Nanobody design against a Micromonospora nucleoid-associated protein

A lone tyrosine was the only aromatic residue in the site on this target, a nucleoid-associated protein from Micromonospora. It sat on a strand, near a long helix in which alanines alternated with larger, often charged side chains. All structures and binding effects described here were predicted by computation, and none was measured.

Target sequence: MEPAIEDLLAQVHEQQQRIEEIQRSVATMELTGYAGNGDVTVKLKGDGRFTEVTIDPQVLRRYDADTLGQLVLEAVNDGLAKLAAANEARYAPLLGEAQQ

Starting nanobody: QVQLVESGGGLVQPGGSLRLSCAASGSSSSLENVGWYRQAPGKQRELVAHILGDVPPVYADSVKGRFTISRDNAKNTVYLQMNSLKPEDTAVYYCNERRIEYDPKLGRPVVISNSWGQGTQVTVSS

In silico complex, binder last:
Amino acid sequence: MEPAIEDLLAQVHEQQQRIEEIQRSVATMELTGYAGNGDVTVKLKGDGRFTEVTIDPQVLRRYDADTLGQLVLEAVNDGLAKLAAANEARYAPLLGEAQQ
Amino acid sequence: QVQLVESGGGLVQPGGSLRLSCAASGSSSSLENVGWYRQAPGKQRELVAHILGDVPPVYADSVKGRFTISRDNAKNTVYLQMNSLKPEDTAVYYCNERRIEYDPKLGRPVVISNSWGQGTQVTVSS
């Protein structure tokens, strides 16, 4: 194999290792999404798996099912937005500069 | 609309410390997703430190152990404590706030706001 091809393969492997390190760092994060000043919260891992939903017991007395459903959606969407922000921050140096 | 104002830059000797502040104004601003970036002459802007809600902060390798990012929600301010400063830390430091929301029409998160401060000069020189 020519030396130039070996150098290219080494660069590809190095970049793969950097990507894998970032993926592991992100996947082990724990993120929390909130709705209603903490009336409903959700937890998710950096790999996108939701692991917990917490509903304040007073919320069950105060809101009907439709409103509770909307609070859960808000918490889930807040968690997904935080995951997107974490990924953006972690991958931005690897993928080049931010928009500026 | 969020307006960001950096302060706390200046001239300092190697080994010294500075604390940068990023204060937000605007009726609805909560500094949830904030990064400190720096740009030295002739170089690209690089991420220095990033804070996102309760997630542990992220730091560039070159500043780990020396810089600490923190947030004071009561003052709506994000700080960058810079210790053990080196000449290579000389740069204009910028604070950036991004807002990302889930868009149900697109079925994915989208950036709805991306705000930058004016920058504050940090010079580390003997």
């Amino acid at each position: 194999m020519e030396p130039a091809i070996e150098d290219l393969l080494a660069q590809v492997h190095e970049q793969q290792q950097r990507i894998e390190e970032i993926q592991r760092s992100v996947a082990t994060m724990e993120l929390t999404g909130y709705a209603g000043n903490g009336d409903v919260t959700v937890k998710l891992k950096g790999d996108g798996r939701f692991t917990e939903v917490t509903i304040d017991p007073q919320v069950l007395r105060r809101y009907d099912a439709d409103t509770l459903g909307q609070l859960v959606l808000e918490a889930v969407n807040d968690g997904l937005a935080k995951l997107a922000a974490a990924n953006e921050a972690r991958y931005a140096p690897l993928l080049g500069e931010a928009q500026q | 609309q969020v307006q960001l104002v950096e302060s706390g830059g200046g001239l300092v000797q190697p080994g010294g410390s500075l604390r940068l502040s990023c204060a937000a104004s605007g009726s609805s601003s909560s500094l949830e997703n904030v990064g400190w970036y720096r740009q030295a002459p002739g170089k690209q802007r690089e991420l220095v430190a990033h804070i996102l809600g309760d997630v542990p902060p992220v730091y560039a390798d070159s500043v780990k152990g020396r810089f600490t990012i923190s947030r004071d929600n009561a003052k709506n301010t994000v700080y960058l404590q810079m210790n053990s400063l080196k000449p290579e830390d000389t740069a204009v430091y910028y604070c950036n706030e991004r807002r990302i929301e889930y868009d149900p029409k697109l079925g994915r998160p989208v950036v709805i706001s991306n705000s930058w401060g004016q920058g504050t000069q940090v010079t580390v020189s003997s």

Residues are numbered sequentially along each chain, without an antibody numbering scheme. At the start, the binder's CDR2 residue D54 hydrogen-bonded to that tyrosine, the target's Y34, while CDR3 lay along the helix. Each variant was made from the working design, the best so far, and compared with it.

The first variant was V55A/Y102F/V111K. The binder's V55, in CDR2, had packed on the target's M29 and L31. In CDR3, Y102 had rested on the target's N77 and L80, and V111 had no steady partner. Together, the changes were a predicted setback for binding. No reliable pose emerged, so the cost could not be divided among the smaller side chain, the missing hydroxyl and the added charge.

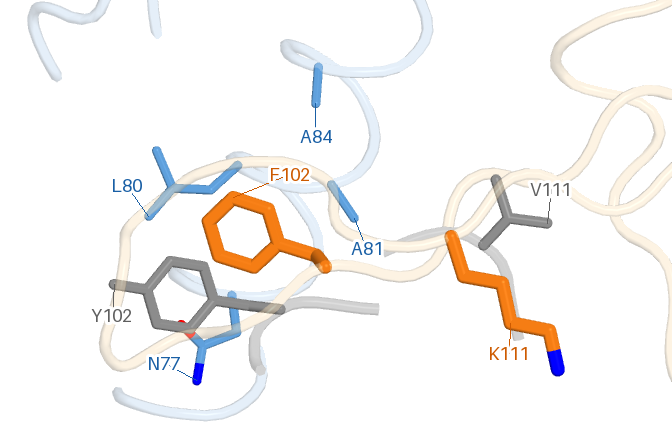
Y102F and V111K near the target's N77, L80, A81 and A84, with old side chains gray, new ones orange and target residues blue. In every panel, a dashed line is a polar contact in that particular model; the discussion ignores those that don't recur across predictions.

R98Y replaced a CDR3 arginine that had packed against the target's E88 and formed a salt bridge with it. The computed effect was unfavorable, and the complex had no dependable pose. Tyrosine cannot supply the positive charge that complements a glutamate, which probably accounted for the loss.

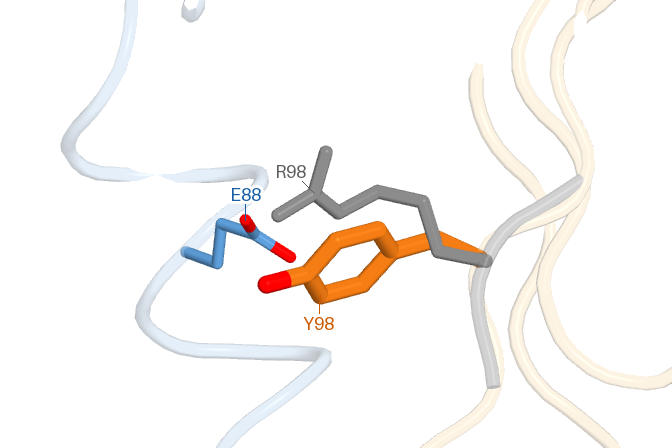
R98Y beside the target's E88, with the variant laid onto the earlier design's pose.

I100N changed the CDR3 isoleucine lying over the target's A81, A84 and A85. As a result, predicted affinity was lost, and the binder could not be placed with confidence. Alanine methyl groups offer an amide no hydrogen-bonding partners, so asparagine likely suited this patch poorly.

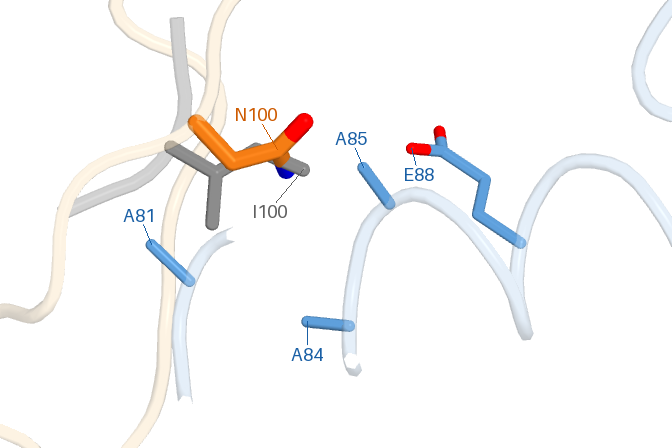
I100N with the target's A81, A84, A85 and E88.

In L52M/V58D/Y102Q, the binder's CDR2 residues L52 and V58 had packed on the target's K82, A85 and A86 and on its R90, respectively, and Y102 on its N77 and L80. The combination was predicted to be detrimental, and its pose was uncertain. Aspartate might have paired with R90, but two packing side chains became polar at once, and no single change could be blamed.

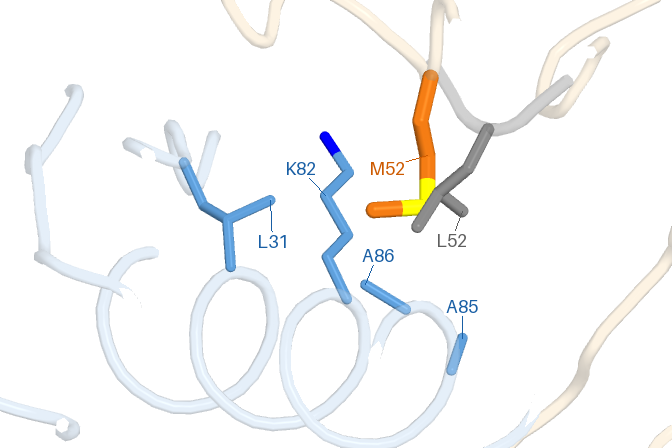
L52M among the target's L31, K82, A85 and A86.

N33Y enlarged a CDR1 residue that had only grazed the target's A85. After this change, the model showed a loss in affinity relative to the working design. No clear pose was found; there may have been too little room for a ring so near the helix.

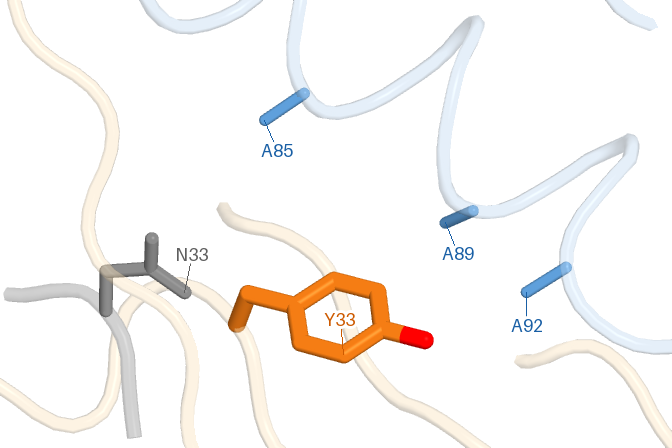
N33Y near the target's A85, A89 and A92.

H50W/V58D/Y102Q altered the binder's H50, a CDR2 residue resting on the target's A89, along with V58 and Y102, which had touched its R90 and its N77 and L80. This set was expected to hinder binding and gave no trustworthy pose. Tryptophan may have crowded A89, but V58D/Y102Q had already appeared in a losing variant and could have been responsible.

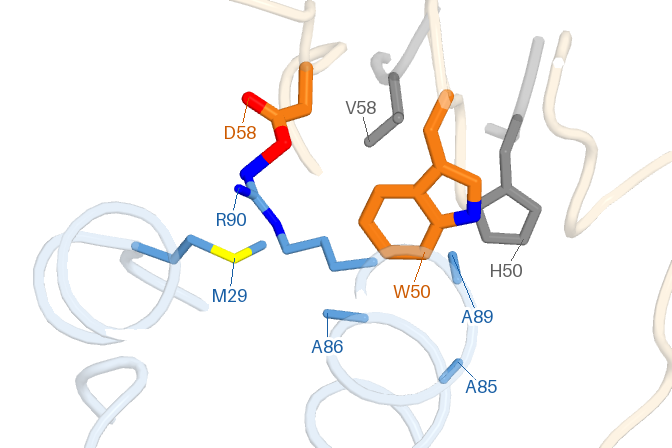
H50W and V58D with the target's M29, A85, A86, A89 and R90.

P56R replaced a CDR2 proline in marginal contact with the target's R90. Introduced into the binder, it was a modelled setback, with no settled pose. So slight a contact explained little, though losing proline's hold on the loop or bringing two arginines together could have mattered.

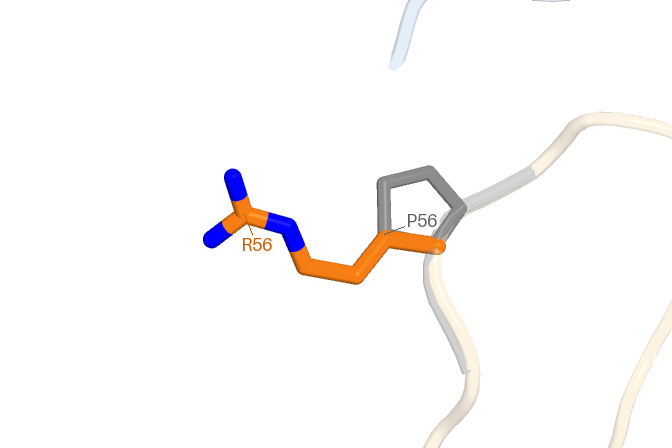
P56R laid onto the earlier design's pose, with no target residue close enough to be drawn.

E32D/N33W/Y102S changed the binder's E32, a CDR1 residue salt-bridged to the target's K82, together with N33, which had brushed its A85, and Y102, which had covered its N77 and L80. The predicted effect was unfavorable, and the placement was unresolved. Another large ring at 33 and a much smaller side chain at 102 were both plausible causes.

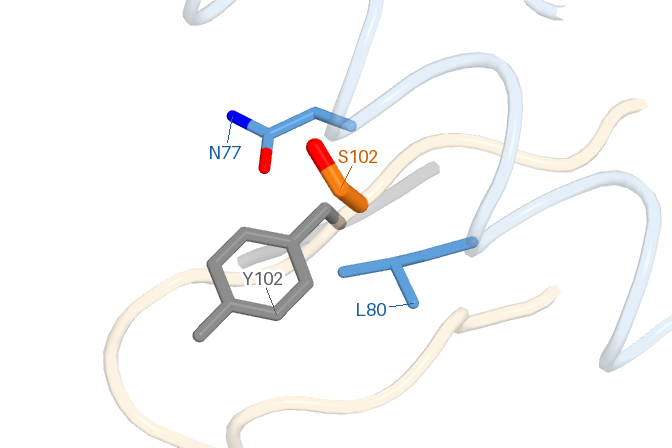
Y102S beside the target's N77 and L80, with the variant laid onto the earlier design's pose.

In V58Y/Y102F/I112V, the binder's V58 had packed on the target's R90 and Y102 on its N77 and L80, while I112 in CDR3 had no lasting contact. Predicted affinity was gained, and this became the working design. The pose shifted. Y58 reached the target's P93 as well as R90, F102 kept the old partners without a hydroxyl, and V112 still had no steady contact. A ring offers a broad face to arginine and proline, making Y58 a plausible contributor, though it was not isolated.

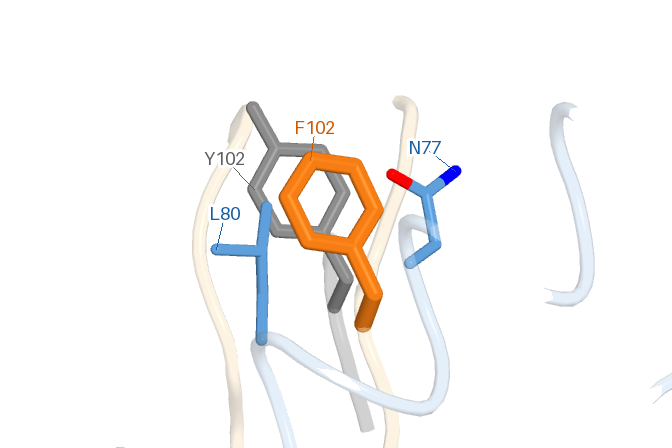
Y102F against the target's N77 and L80.

L52F/R98I/I100F changed three binder residues along the helix. L52 had packed on the target's A85 and A86, and I100 on its A81, A84 and A85; R98 had held its E88 and hydrogen-bonded to the backbone of its Q100. The set was predicted to be strongly detrimental, leaving no credible pose. It removed the salt bridge again and put rings against the alanines, and either could have been costly.

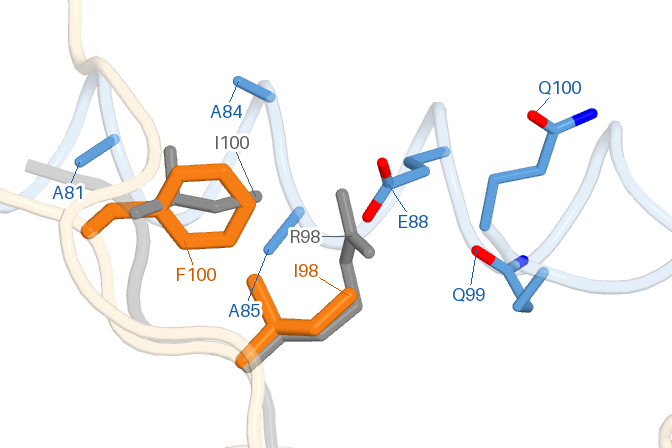
I100F and R98I laid onto the earlier design's pose, with the target's A81, A84, A85, E88, Q99 and Q100.

In E32D/Y58V/V111P, the binder's E32 had packed on the target's K82, Y58 had spanned its R90 and P93, and V111 had skimmed its E88. The variant showed approximate parity in predicted affinity, and the working design stayed. D32 hardly reached K82, V58 kept only R90, and P111 had no steady partner, while the binder's P109 gained packing on the target's L80. That gain may have offset the losses, or the lost contacts may have mattered little.

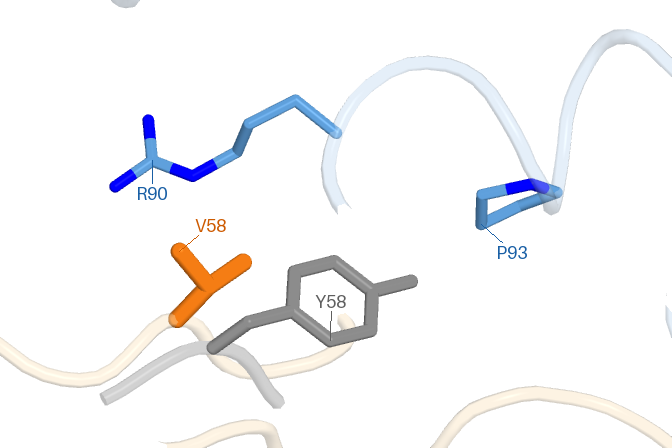
Y58V with the target's R90 and P93.

Y58F removed the hydroxyl from the binder's ring on the target's R90 and P93. This change helped predicted binding and was carried into the working design. F58 kept R90 and exchanged P93 for the target's S25, while the binder's V55 lost its packing on the target's M29. The hydroxyl was dispensable here, and the ring may have seated better in its new position.

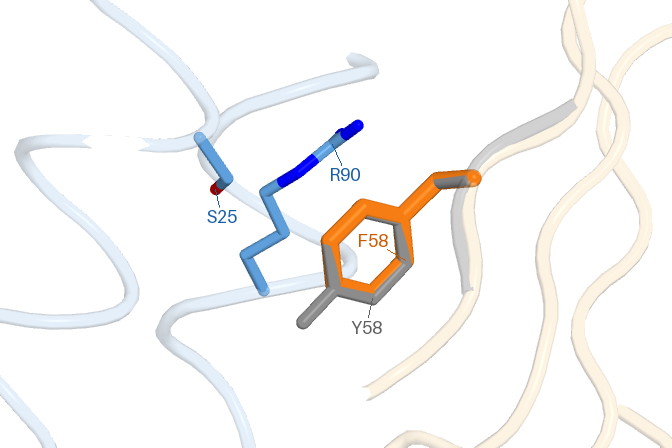
Y58F with the target's S25 and R90, the old binder laid onto the new pose.

V111K replaced a binder valine that by now packed on the target's E88. On its own, it was a large predicted setback. The lysine found no steady partner despite the nearby acid. The binder's Q44 lost its hydrogen bond and packing with the target's R18, and L47 came off its A89. The binder did gain a salt bridge from D54 to the target's K82, and packing from D61 to its E21 and R98 to its E88. Apparently these did not repay the lost valine and framework contacts.

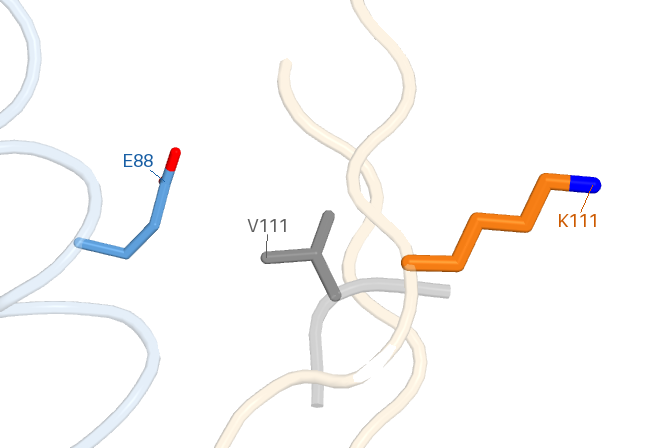
V111K beside the target's E88.

In F58Y/V111K/N114D, the binder's F58 had packed on the target's S25 and R90 and V111 on its E88, while N114 in CDR3 had no stable contact. The computed effect was favorable, and the variant became the working design. Y58 kept the same partners, and K111 now formed salt bridges with the target's E88 and E97. The D61 and R98 packing reappeared, and the binder's V55 lost its packing on the target's L31. Since V111K alone had lost and Y58F had won, the benefit seemed to depend on the combination. D114 sat near the same target glutamates, where repulsion would be expected; it may have helped position the lysine, but the contacts did not establish that.

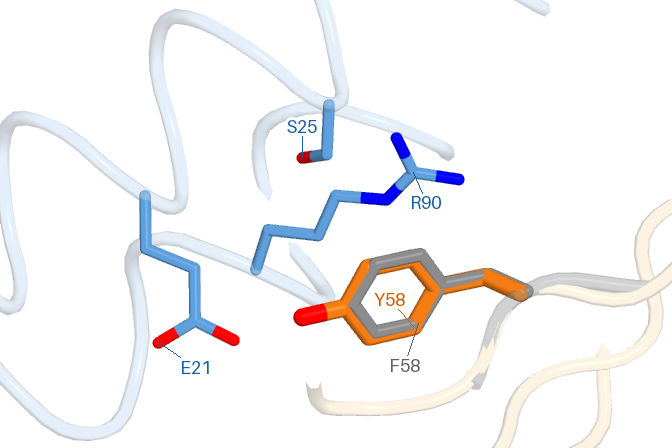
F58Y with the target's E21, S25 and R90.

H50F/V55I/I100Y changed the binder's H50, on the target's A89, V55, in light contact with its M29, E30 and L31, and I100, on its A84, A85 and E88. Much predicted affinity was lost, and no convincing pose remained. All three side chains grew, so crowding was a reasonable inference, though its location was unknown.

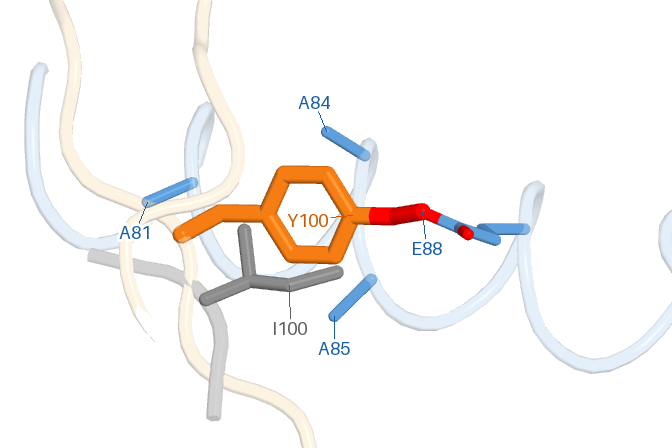
I100Y with the target's A81, A84, A85 and E88.

In L52M/Y58L/F102Y, the binder's L52 had lain on the target's A85 and A86, Y58 on its S25 and R90, and F102 on its N77. Applied together, the changes were predicted to be highly detrimental, with no reliable pose. Tyrosine at 102 and a non-aromatic residue at 58 had each been accommodated earlier, which cast some suspicion on L52M without proving it responsible.

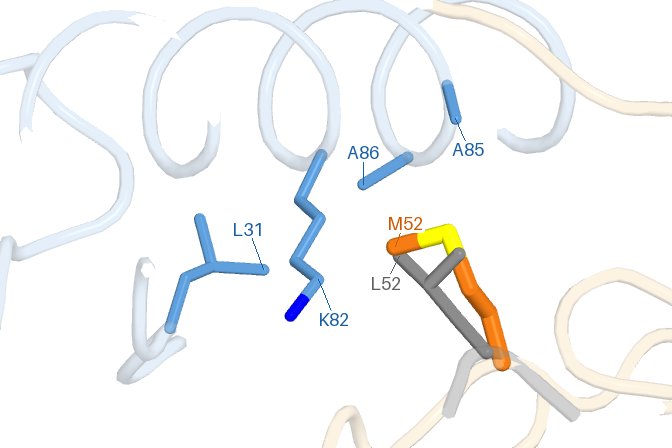
L52M with the target's L31, K82, A85 and A86.

H50V replaced the binder's histidine on the target's A89. After this change, predicted affinity fell far below that of the working design, and the pose could not be defined. With larger rings also present in losing variants, the position probably needed histidine's particular shape or polarity.

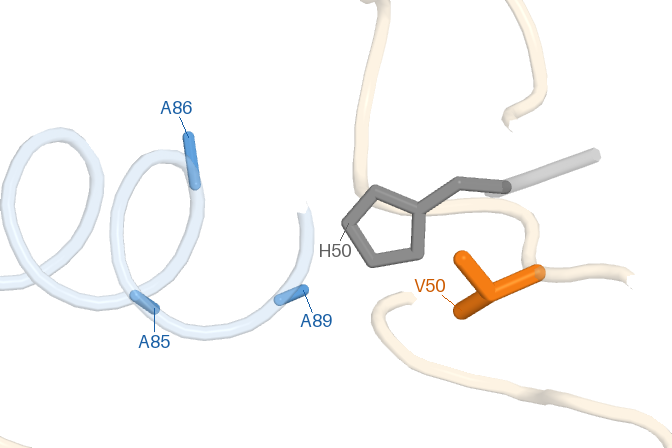
H50V near the target's A85, A86 and A89.

The best design overall carried V58Y/Y102F/V111K/I112V/N114D. It was predicted to bind far better than the start, with moderate confidence in its interface.

Final nanobody: QVQLVESGGGLVQPGGSLRLSCAASGSSSSLENVGWYRQAPGKQRELVAHILGDVPPYYADSVKGRFTISRDNAKNTVYLQMNSLKPEDTAVYYCNERRIEFDPKLGRPVKVSDSWGQGTQVTVSS

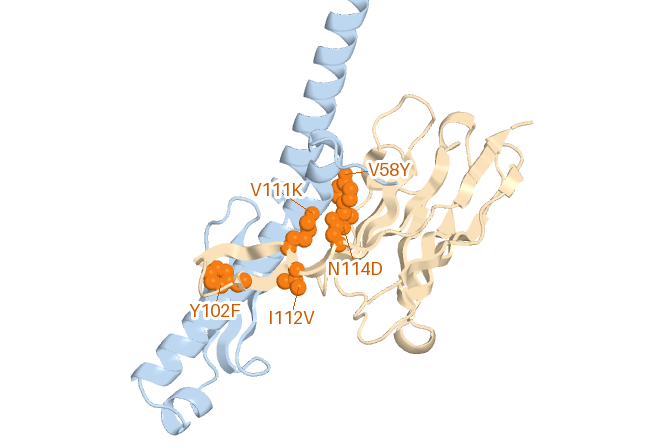
The final complex, with the target pale blue, the binder pale orange and side chains that differ from the start as orange spheres.

The predictions favored close, moderately sized side chains over the target's helical alanines: the binder's H50 on A89, L52 on A85 and A86, I100 on A84 and A85, and P109 on L80, A81 and A84. They also favored the binder's R98 against the target's E88. Every variant that replaced H50, L52, R98 or I100 lost, although L52 was never changed alone.

Rings suited binder position 58, against the target's R90, and position 102, against its N77, with the choice of phenylalanine or tyrosine at 58 depending on context. Lysine at binder position 111 was favored only alongside F58Y/N114D, when it paired with the target's E88 and E97. The modelled interface also included contacts that were never varied: the binder's D54 with the target's Y34, and framework residues Y37 and L47 with its A89, Q44 and R45 with its R18, and R45 and W116 with its Q99.

The predictions argued against a polar residue at binder position 100, large rings at 33, arginine at 56 and loss of the charge at 98. Extra bulk over the alanines and acidic or small polar replacements at 58 and 102 also fared poorly, but only in combinations, so those cautions were less certain.